# Nanobody substitutions at a helical face of an Imm-5-like domain-containing protein

The surface that the nanobody covered on its target, an Imm-5-like domain-containing protein, was largely helical, with a small hydrophobic patch set among acidic and other polar side chains. All structures and binding effects described here came from calculation rather than experiment.

Target sequence: MKPDTSDPTLPERDRQELIRWTVACAERLLPVFSAARPDDPRPGEALDGAVQFADGQLAVGKMRKLAFGCHAAAREASEDASTAVARACGQAVAVAHMAGHSRELARYTKKALAGTELARELEWQRAHVPERFREYVYSNLE

Starting nanobody (VHH) sequence: EVQLVESGGGLVQAGGSLRLSCVASGIIDLSGYSAWYRQPPGNERDWVATILRYSTSYADSVKGRFTVSRDNAKNTLYLQMNSLEPEDTATYYCWDLVNLIWGQGTLVTVSS

Modelled complex:
Amino acid sequence: MKPDTSDPTLPERDRQELIRWTVACAERLLPVFSAARPDDPRPGEALDGAVQFADGQLAVGKMRKLAFGCHAAAREASEDASTAVARACGQAVAVAHMAGHSRELARYTKKALAGTELARELEWQRAHVPERFREYVYSNLE
Amino acid sequence: EVQLVESGGGLVQAGGSLRLSCVASGIIDLSGYSAWYRQPPGNERDWVATILRYSTSYADSVKGRFTVSRDNAKNTLYLQMNSLEPEDTATYYCWDLVNLIWGQGTLVTVSS
């Protein structure tokens, strides 16, 4: 069943499915952050927690702290691309509370990458979002 | 061409053990997030175990009996299954979260 595009939250089962995609998007960007900030584990830890949430092994209430860790990592990063990736990780894991955060992945990808690499990555993201969520994620970006 | 290939399934008596393998080919790097799922006959695909960057996690039904592990040098994911019961009968699938790709599955049949 296709999710309601006007619902910013969606049911938990939908958030558990959609967050696998947002985590995949963020994981593909994470090397940009890790290369610049090899000693800051917070974005990677947050993505680990989001997978645990998707698997039913971490309660939604635990996810806010992980998202805050990503935004702290973003504030401490000194380069625009690294900041953008940390913000993308924060948005990816925030889907645990509100599915509407999934709409932010493309925005932060555009801040992290450029040129043909950006074009390929945005194409990959759109192609790999689960079909039933594609309109939910992308309808407000057109 | 990017593939995940599971192996090690078969017929085993209750109480027995099997070790499943999942070998990635192409550009897949299993050093990230990987998981095992299973689909019992006539049922939905169920999560079994996940291996993360810093930890592992397991479905309640398999905790203490199953162990997920990874050999990054061989780009291979493992599932050690001990104390098998008939309810563990299923097709077992490897899943790569980073590329959102399923393997083809390997059948495990546990007889009483």

Residues were numbered sequentially along each chain, without an antibody numbering scheme. The hydrophobic patch comprised target Val23, Ala24, Leu47 and Val51, with the carboxylates of Glu27, Asp48 and Asp55 nearby. The binder met this face with its three complementarity-determining regions (CDRs) and part of its framework. Each mutant carried one binder substitution, made in the best design so far and compared with it.

## CDR2 along the target helix from Asp48 to Asp55

Binder Leu52 rested against target Asp48, Val51 and Gln52, and p.Leu52Asp replaced it with an acidic residue. Predicted affinity decreased sharply. No reliable binding orientation emerged, but a carboxylate here would probably be repelled by Asp48 and cover Val51 poorly.

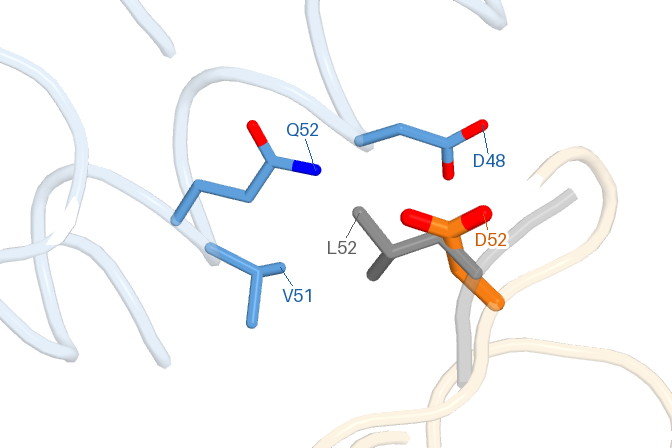
Close-up of p.Leu52Asp, with the old side chain in gray, the new one in orange, and target Asp48, Val51 and Gln52 in blue. In every panel, a dashed line is a polar contact in that particular model; the text follows the consensus of the predictions, so the two can differ.

The substitution p.Leu52Ile offered the same three target residues an isomer of leucine. Its predicted effect was strongly negative, and the complex could not be modelled with confidence. Hydrophobicity alone seemed insufficient, perhaps because isoleucine branches closer to the backbone and fills space differently.

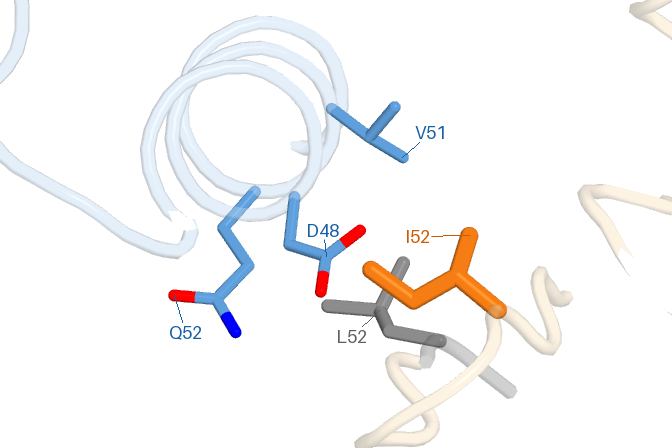
The substitution p.Leu52Ile beside target Asp48, Val51 and Gln52.

In p.Thr50Phe, an aromatic ring replaced a binder threonine that was hydrogen-bonded to target Asp55. This was expected to reduce affinity greatly. The mutant's placement was uncertain, although phenylalanine lacks the bonding hydroxyl and may have been too bulky for the site.

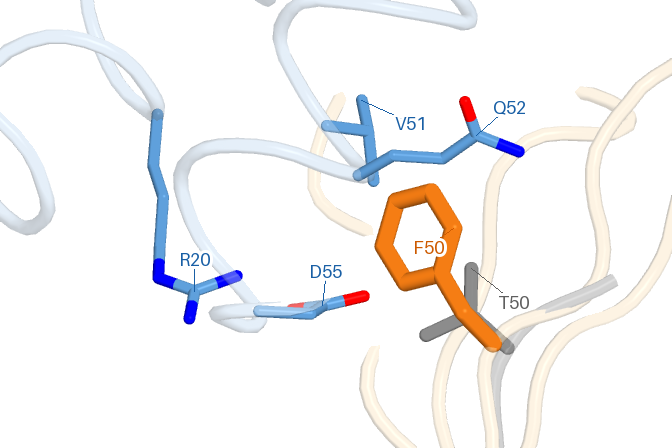
The p.Thr50Phe mutant laid onto the earlier design's pose, with target Arg20, Val51, Gln52 and Asp55.

Binder Ser57 only grazed target Asp55, and p.Ser57Thr added a methyl group to it. Predicted affinity increased markedly, making this mutant the best design so far. Thr57 lay against target Gln52, which suggested that the extra carbon filled a small gap while the side chain stayed compact and polar.

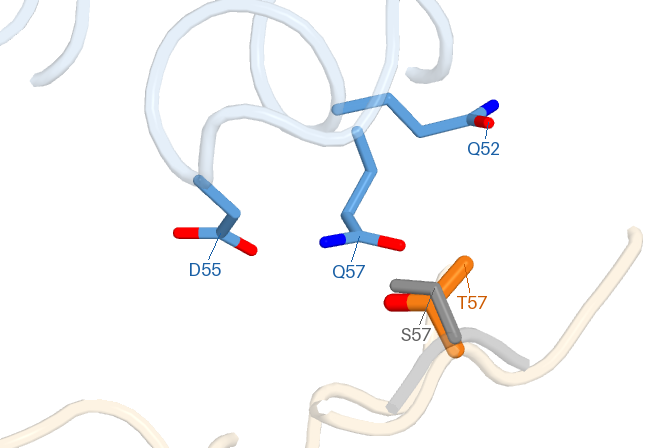
The substitution p.Ser57Thr with target Gln52, Asp55 and Gln57.

## The hydrophobic patch and its polar border

With Thr57 carried forward, p.Tyr33His altered CDR1. Binder Tyr33 had touched target Val23, Glu27, Leu47, Asp48 and Val51, hydrogen-bonding to both carboxylates and the Asp48 backbone. The substitution was predicted to be very harmful. Histidine still bonded to both carboxylates, and binder Arg53 and Ser55 gained a salt bridge to target Asp48 and a hydrogen bond to target Gln52, respectively. However, position 33 lost its hydrophobic partners and binder Leu97 parted from target Val23 and Ala24, losses that probably outweighed the polar gains.

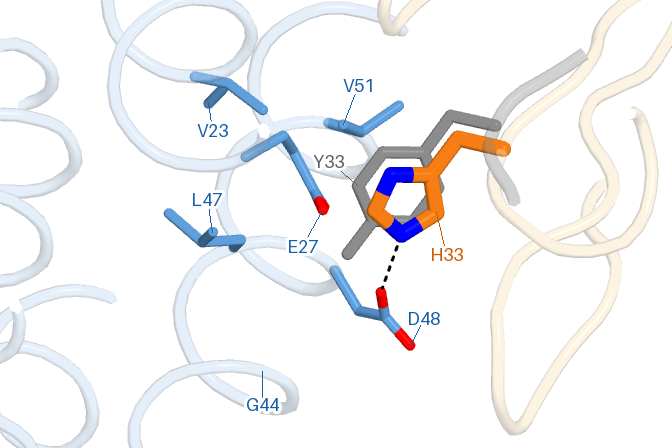
The substitution p.Tyr33His among target Val23, Glu27, Gly44, Leu47, Asp48 and Val51.

The substitution p.Leu52Ile recurred in the Thr57 background, where the leucine contacted target Val51 and Gln52. Predicted affinity fell steeply. Again there was no dependable model of the complex, so a need for leucine's particular shape remained an inference.

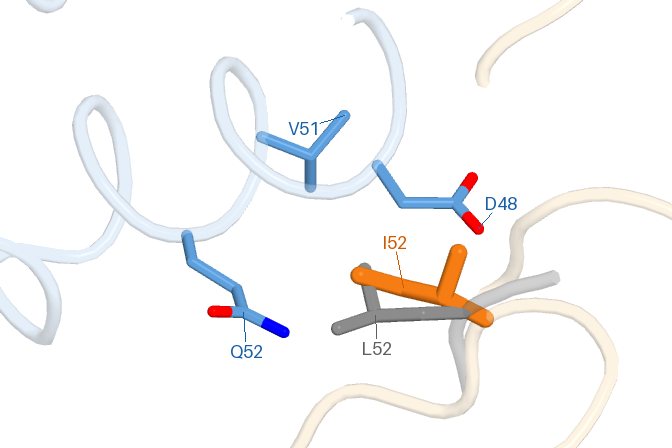
Close-up of p.Leu52Ile with target Asp48, Val51 and Gln52.

In p.Leu52Arg, a long, positively charged side chain took the leucine's place against target Val51 and Gln52. The predicted effect was large and negative. Arginine kept both contacts and formed a salt bridge with target Asp48, but binder Trp47 lost its hydrogen bond to target Asp55, and binder Arg53 left target Gly44. Accommodating the longer residue may have disturbed its neighbours despite the complementary charge.

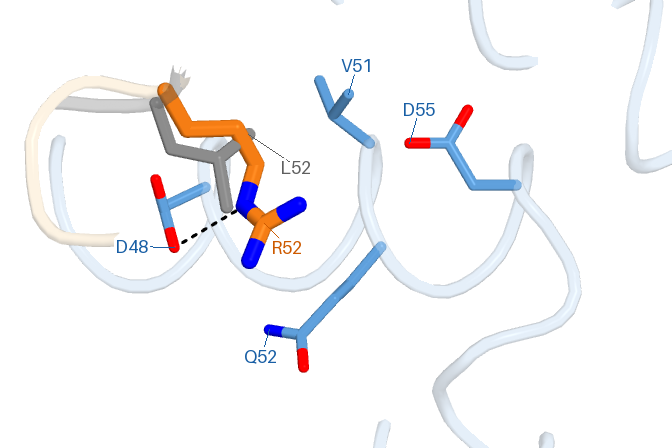
The substitution p.Leu52Arg with target Asp48, Val51, Gln52 and Asp55.

In CDR3, p.Leu97Ile reshaped a binder side chain that covered target Val23, Ala24 and Val51. It was expected to reduce affinity substantially. Isoleucine merely brushed Ala24 and Val51. Although binder Arg53 gained a salt bridge to target Asp48 and a hydrogen bond to the target Gly44 backbone, these apparently could not offset the looser packing.

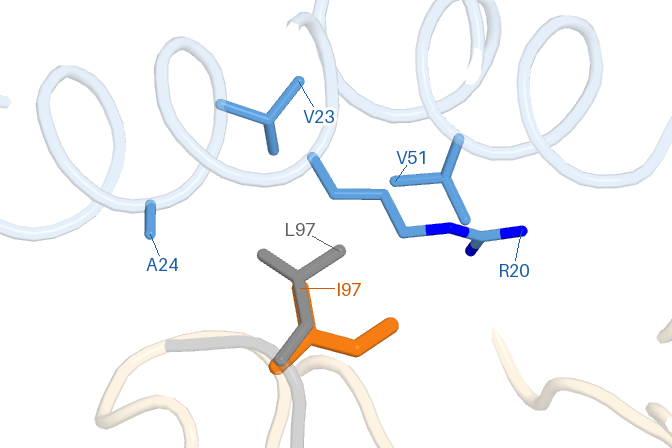
The substitution p.Leu97Ile facing target Arg20, Val23, Ala24 and Val51.

Binder Gly32, in CDR1, had no persistent contact with the target, and p.Gly32Ala gave it a methyl side chain. The substitution was predicted to be helpful and joined Thr57 in the best design so far. Ala32 made only glancing contact with target Glu27, while binder Tyr54 gained contact with target Gly44. These small differences did not clearly explain the benefit, though alanine may have steadied the loop beside Tyr33.

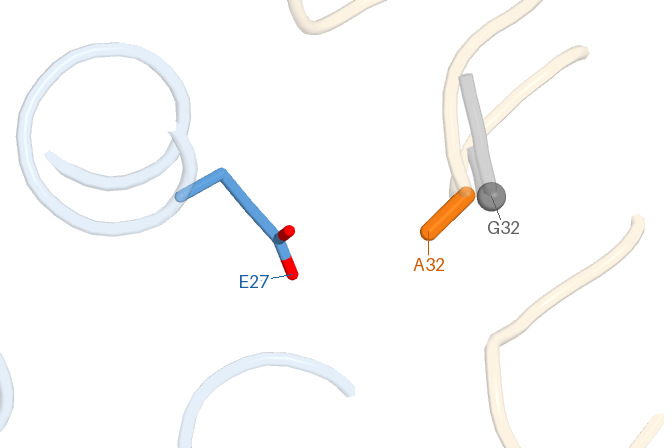
The substitution p.Gly32Ala near target Glu27.

The mutant p.Thr57Tyr placed a phenol ring where the binder's threonine had met target Gln52. Predicted affinity decreased greatly. Tyrosine reached target Gln52 and Gln57 and hydrogen-bonded to Asp55, but the bonds from binder Trp47 to target Asp55 and from binder Tyr33 to target Glu27 disappeared. The larger residue possibly competed with Trp47 and shifted the binder's seating.

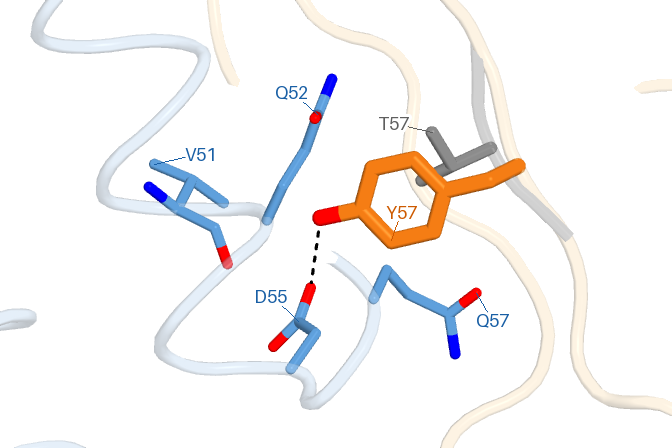
The substitution p.Thr57Tyr with target Val51, Gln52, Asp55 and Gln57.

Binder Leu97 now touched target Arg20 as well as Val23, Ala24 and Val51, and p.Leu97Tyr made it aromatic. A strongly negative effect was predicted. Tyrosine retained Val51 and hydrogen-bonded to target Asp55, but gave up the other three partners. As with isoleucine, poorer coverage of the hydrophobic patch was the likely cost.

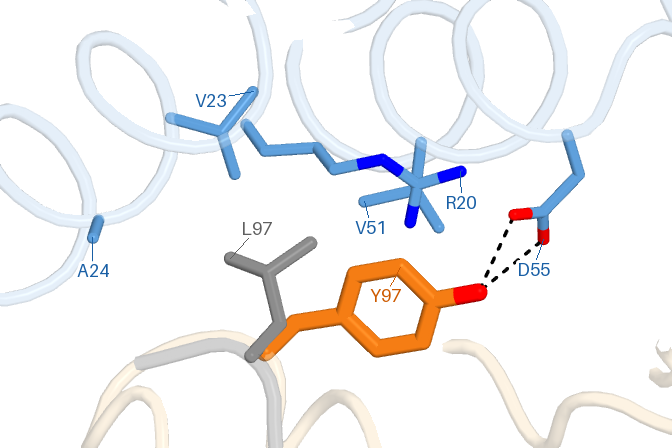
The substitution p.Leu97Tyr with target Arg20, Val23, Ala24, Val51 and Asp55.

The substitution p.Thr50Met exchanged the binder threonine bonded to target Asp55 for a flexible thioether. It was predicted to be highly harmful, and no trustworthy bound arrangement was obtained. Methionine, like phenylalanine, is larger than threonine and has no hydroxyl, so either crowding or the missing bond could have been responsible.

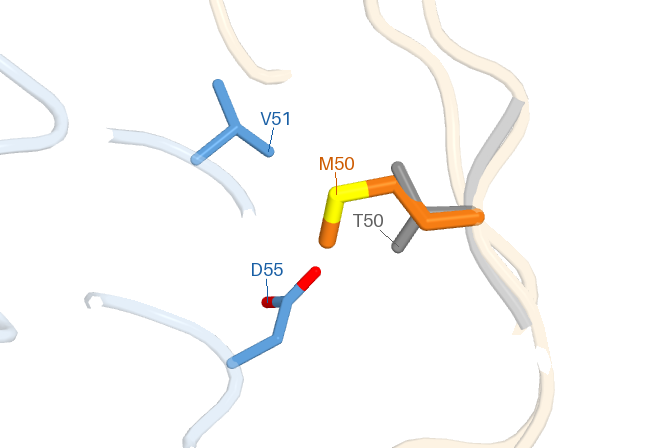
The p.Thr50Met mutant superimposed on the earlier design's pose, with target Val51 and Asp55.

## CDR3 and CDR1 along the target helix from Arg20 to Arg28

Binder Leu100 leaned on target Ala24, Trp124 and His128, and p.Leu100Asn introduced a polar amide there. This was expected to enhance affinity, and Asn100 was carried forward with Ala32 and Thr57. The asparagine made no lasting target contact. Elsewhere, binder Leu52 regained contact with target Asp48, and binder Tyr33 lost its hydrogen bond to target Glu27. The contacts offered no clear explanation for the improvement.

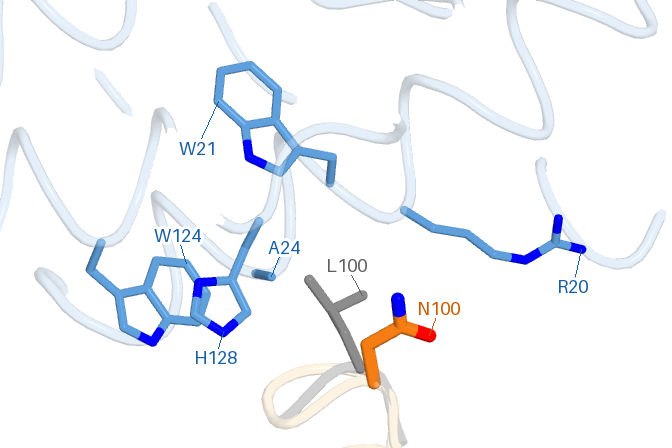
The substitution p.Leu100Asn with target Arg20, Trp21, Ala24, Trp124 and His128.

In p.Leu97Gly, the binder side chain spanning target Arg20, Val23, Ala24 and Val51 was removed. Predicted affinity dropped sharply. Glycine scarcely reached Ala24, and although binder Asn99 gained a hydrogen bond to target Arg28, binder Tyr33 lost its packing against target Glu27 and Leu47 and its bond to the Asp48 backbone. Leucine therefore seemed both to cover the patch and to help seat Tyr33.

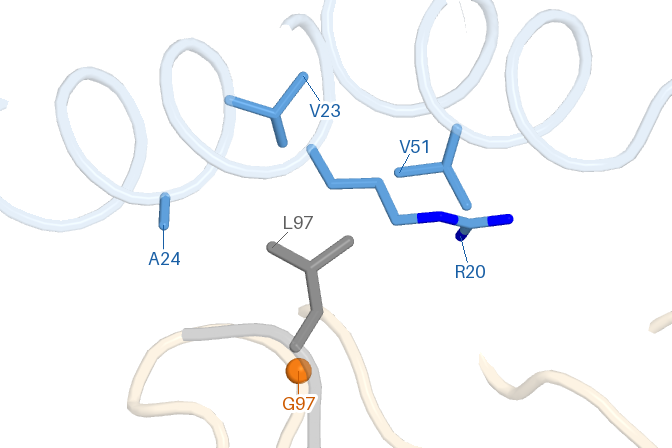
The substitution p.Leu97Gly opposite target Arg20, Val23, Ala24 and Val51.

The substitution p.Tyr33His was repeated in this background, where the tyrosine touched target Val23, Glu27, Leu47, Asp48 and Val51 but hydrogen-bonded only to Asp48. The predicted effect was negative, though less severe than before. Histidine bonded to both carboxylates and this time kept Leu47 and Val51, which may have softened the penalty. It still missed Val23, and binder Trp47 lost its bond to target Asp55.

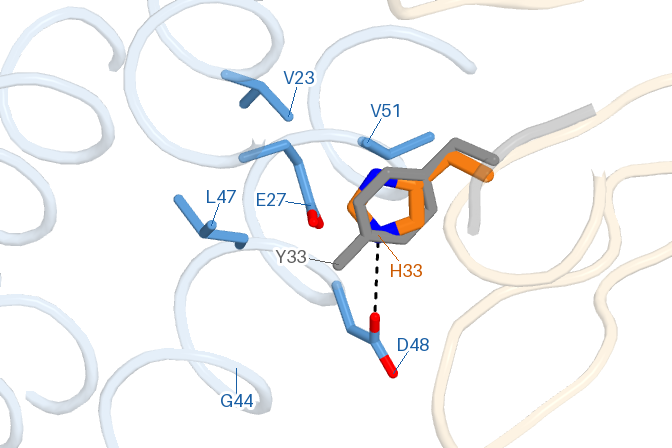
Close-up of p.Tyr33His with target Val23, Glu27, Gly44, Leu47, Asp48 and Val51.

## The interface as a whole

The best design overall combined p.Gly32Ala, p.Ser57Thr and p.Leu100Asn. Its interface was modelled with confidence, and its predicted affinity was far higher than that of the starting nanobody.

Final sequence: EVQLVESGGGLVQAGGSLRLSCVASGIIDLSAYSAWYRQPPGNERDWVATILRYSTTYADSVKGRFTVSRDNAKNTLYLQMNSLEPEDTATYYCWDLVNNIWGQGTLVTVSS

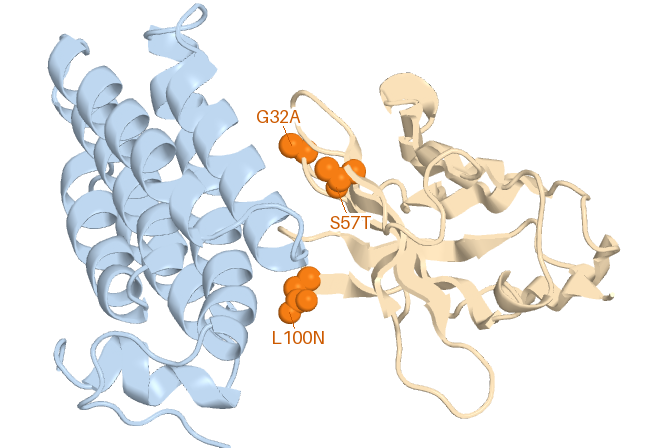
The final complex, with the target in pale blue, the binder in pale orange, and the side chains that differ from the start as orange spheres.

The predictions favored a binder that covered the target's hydrophobic patch with a large, hydrogen-bonding aromatic residue, Tyr33, and with leucines at positions 52 and 97, where even isoleucine was poorly tolerated. Around this core, binder Trp47 and the small hydroxyl-bearing Thr50 bonded to target Asp55, binder Arg53 paired with target Glu27, and the backbones of binder Arg53 and Tyr54 bonded to target Asp48.

The predicted gains lay at the margins of the binder's contact surface: alanine at 32, a compact threonine at 57 and a polar asparagine at 100. The predictions disfavored bulky residues at 50 and 57, either charge at 52, and new hydrogen bonds or salt bridges obtained at the expense of hydrophobic packing by positions 33 and 97.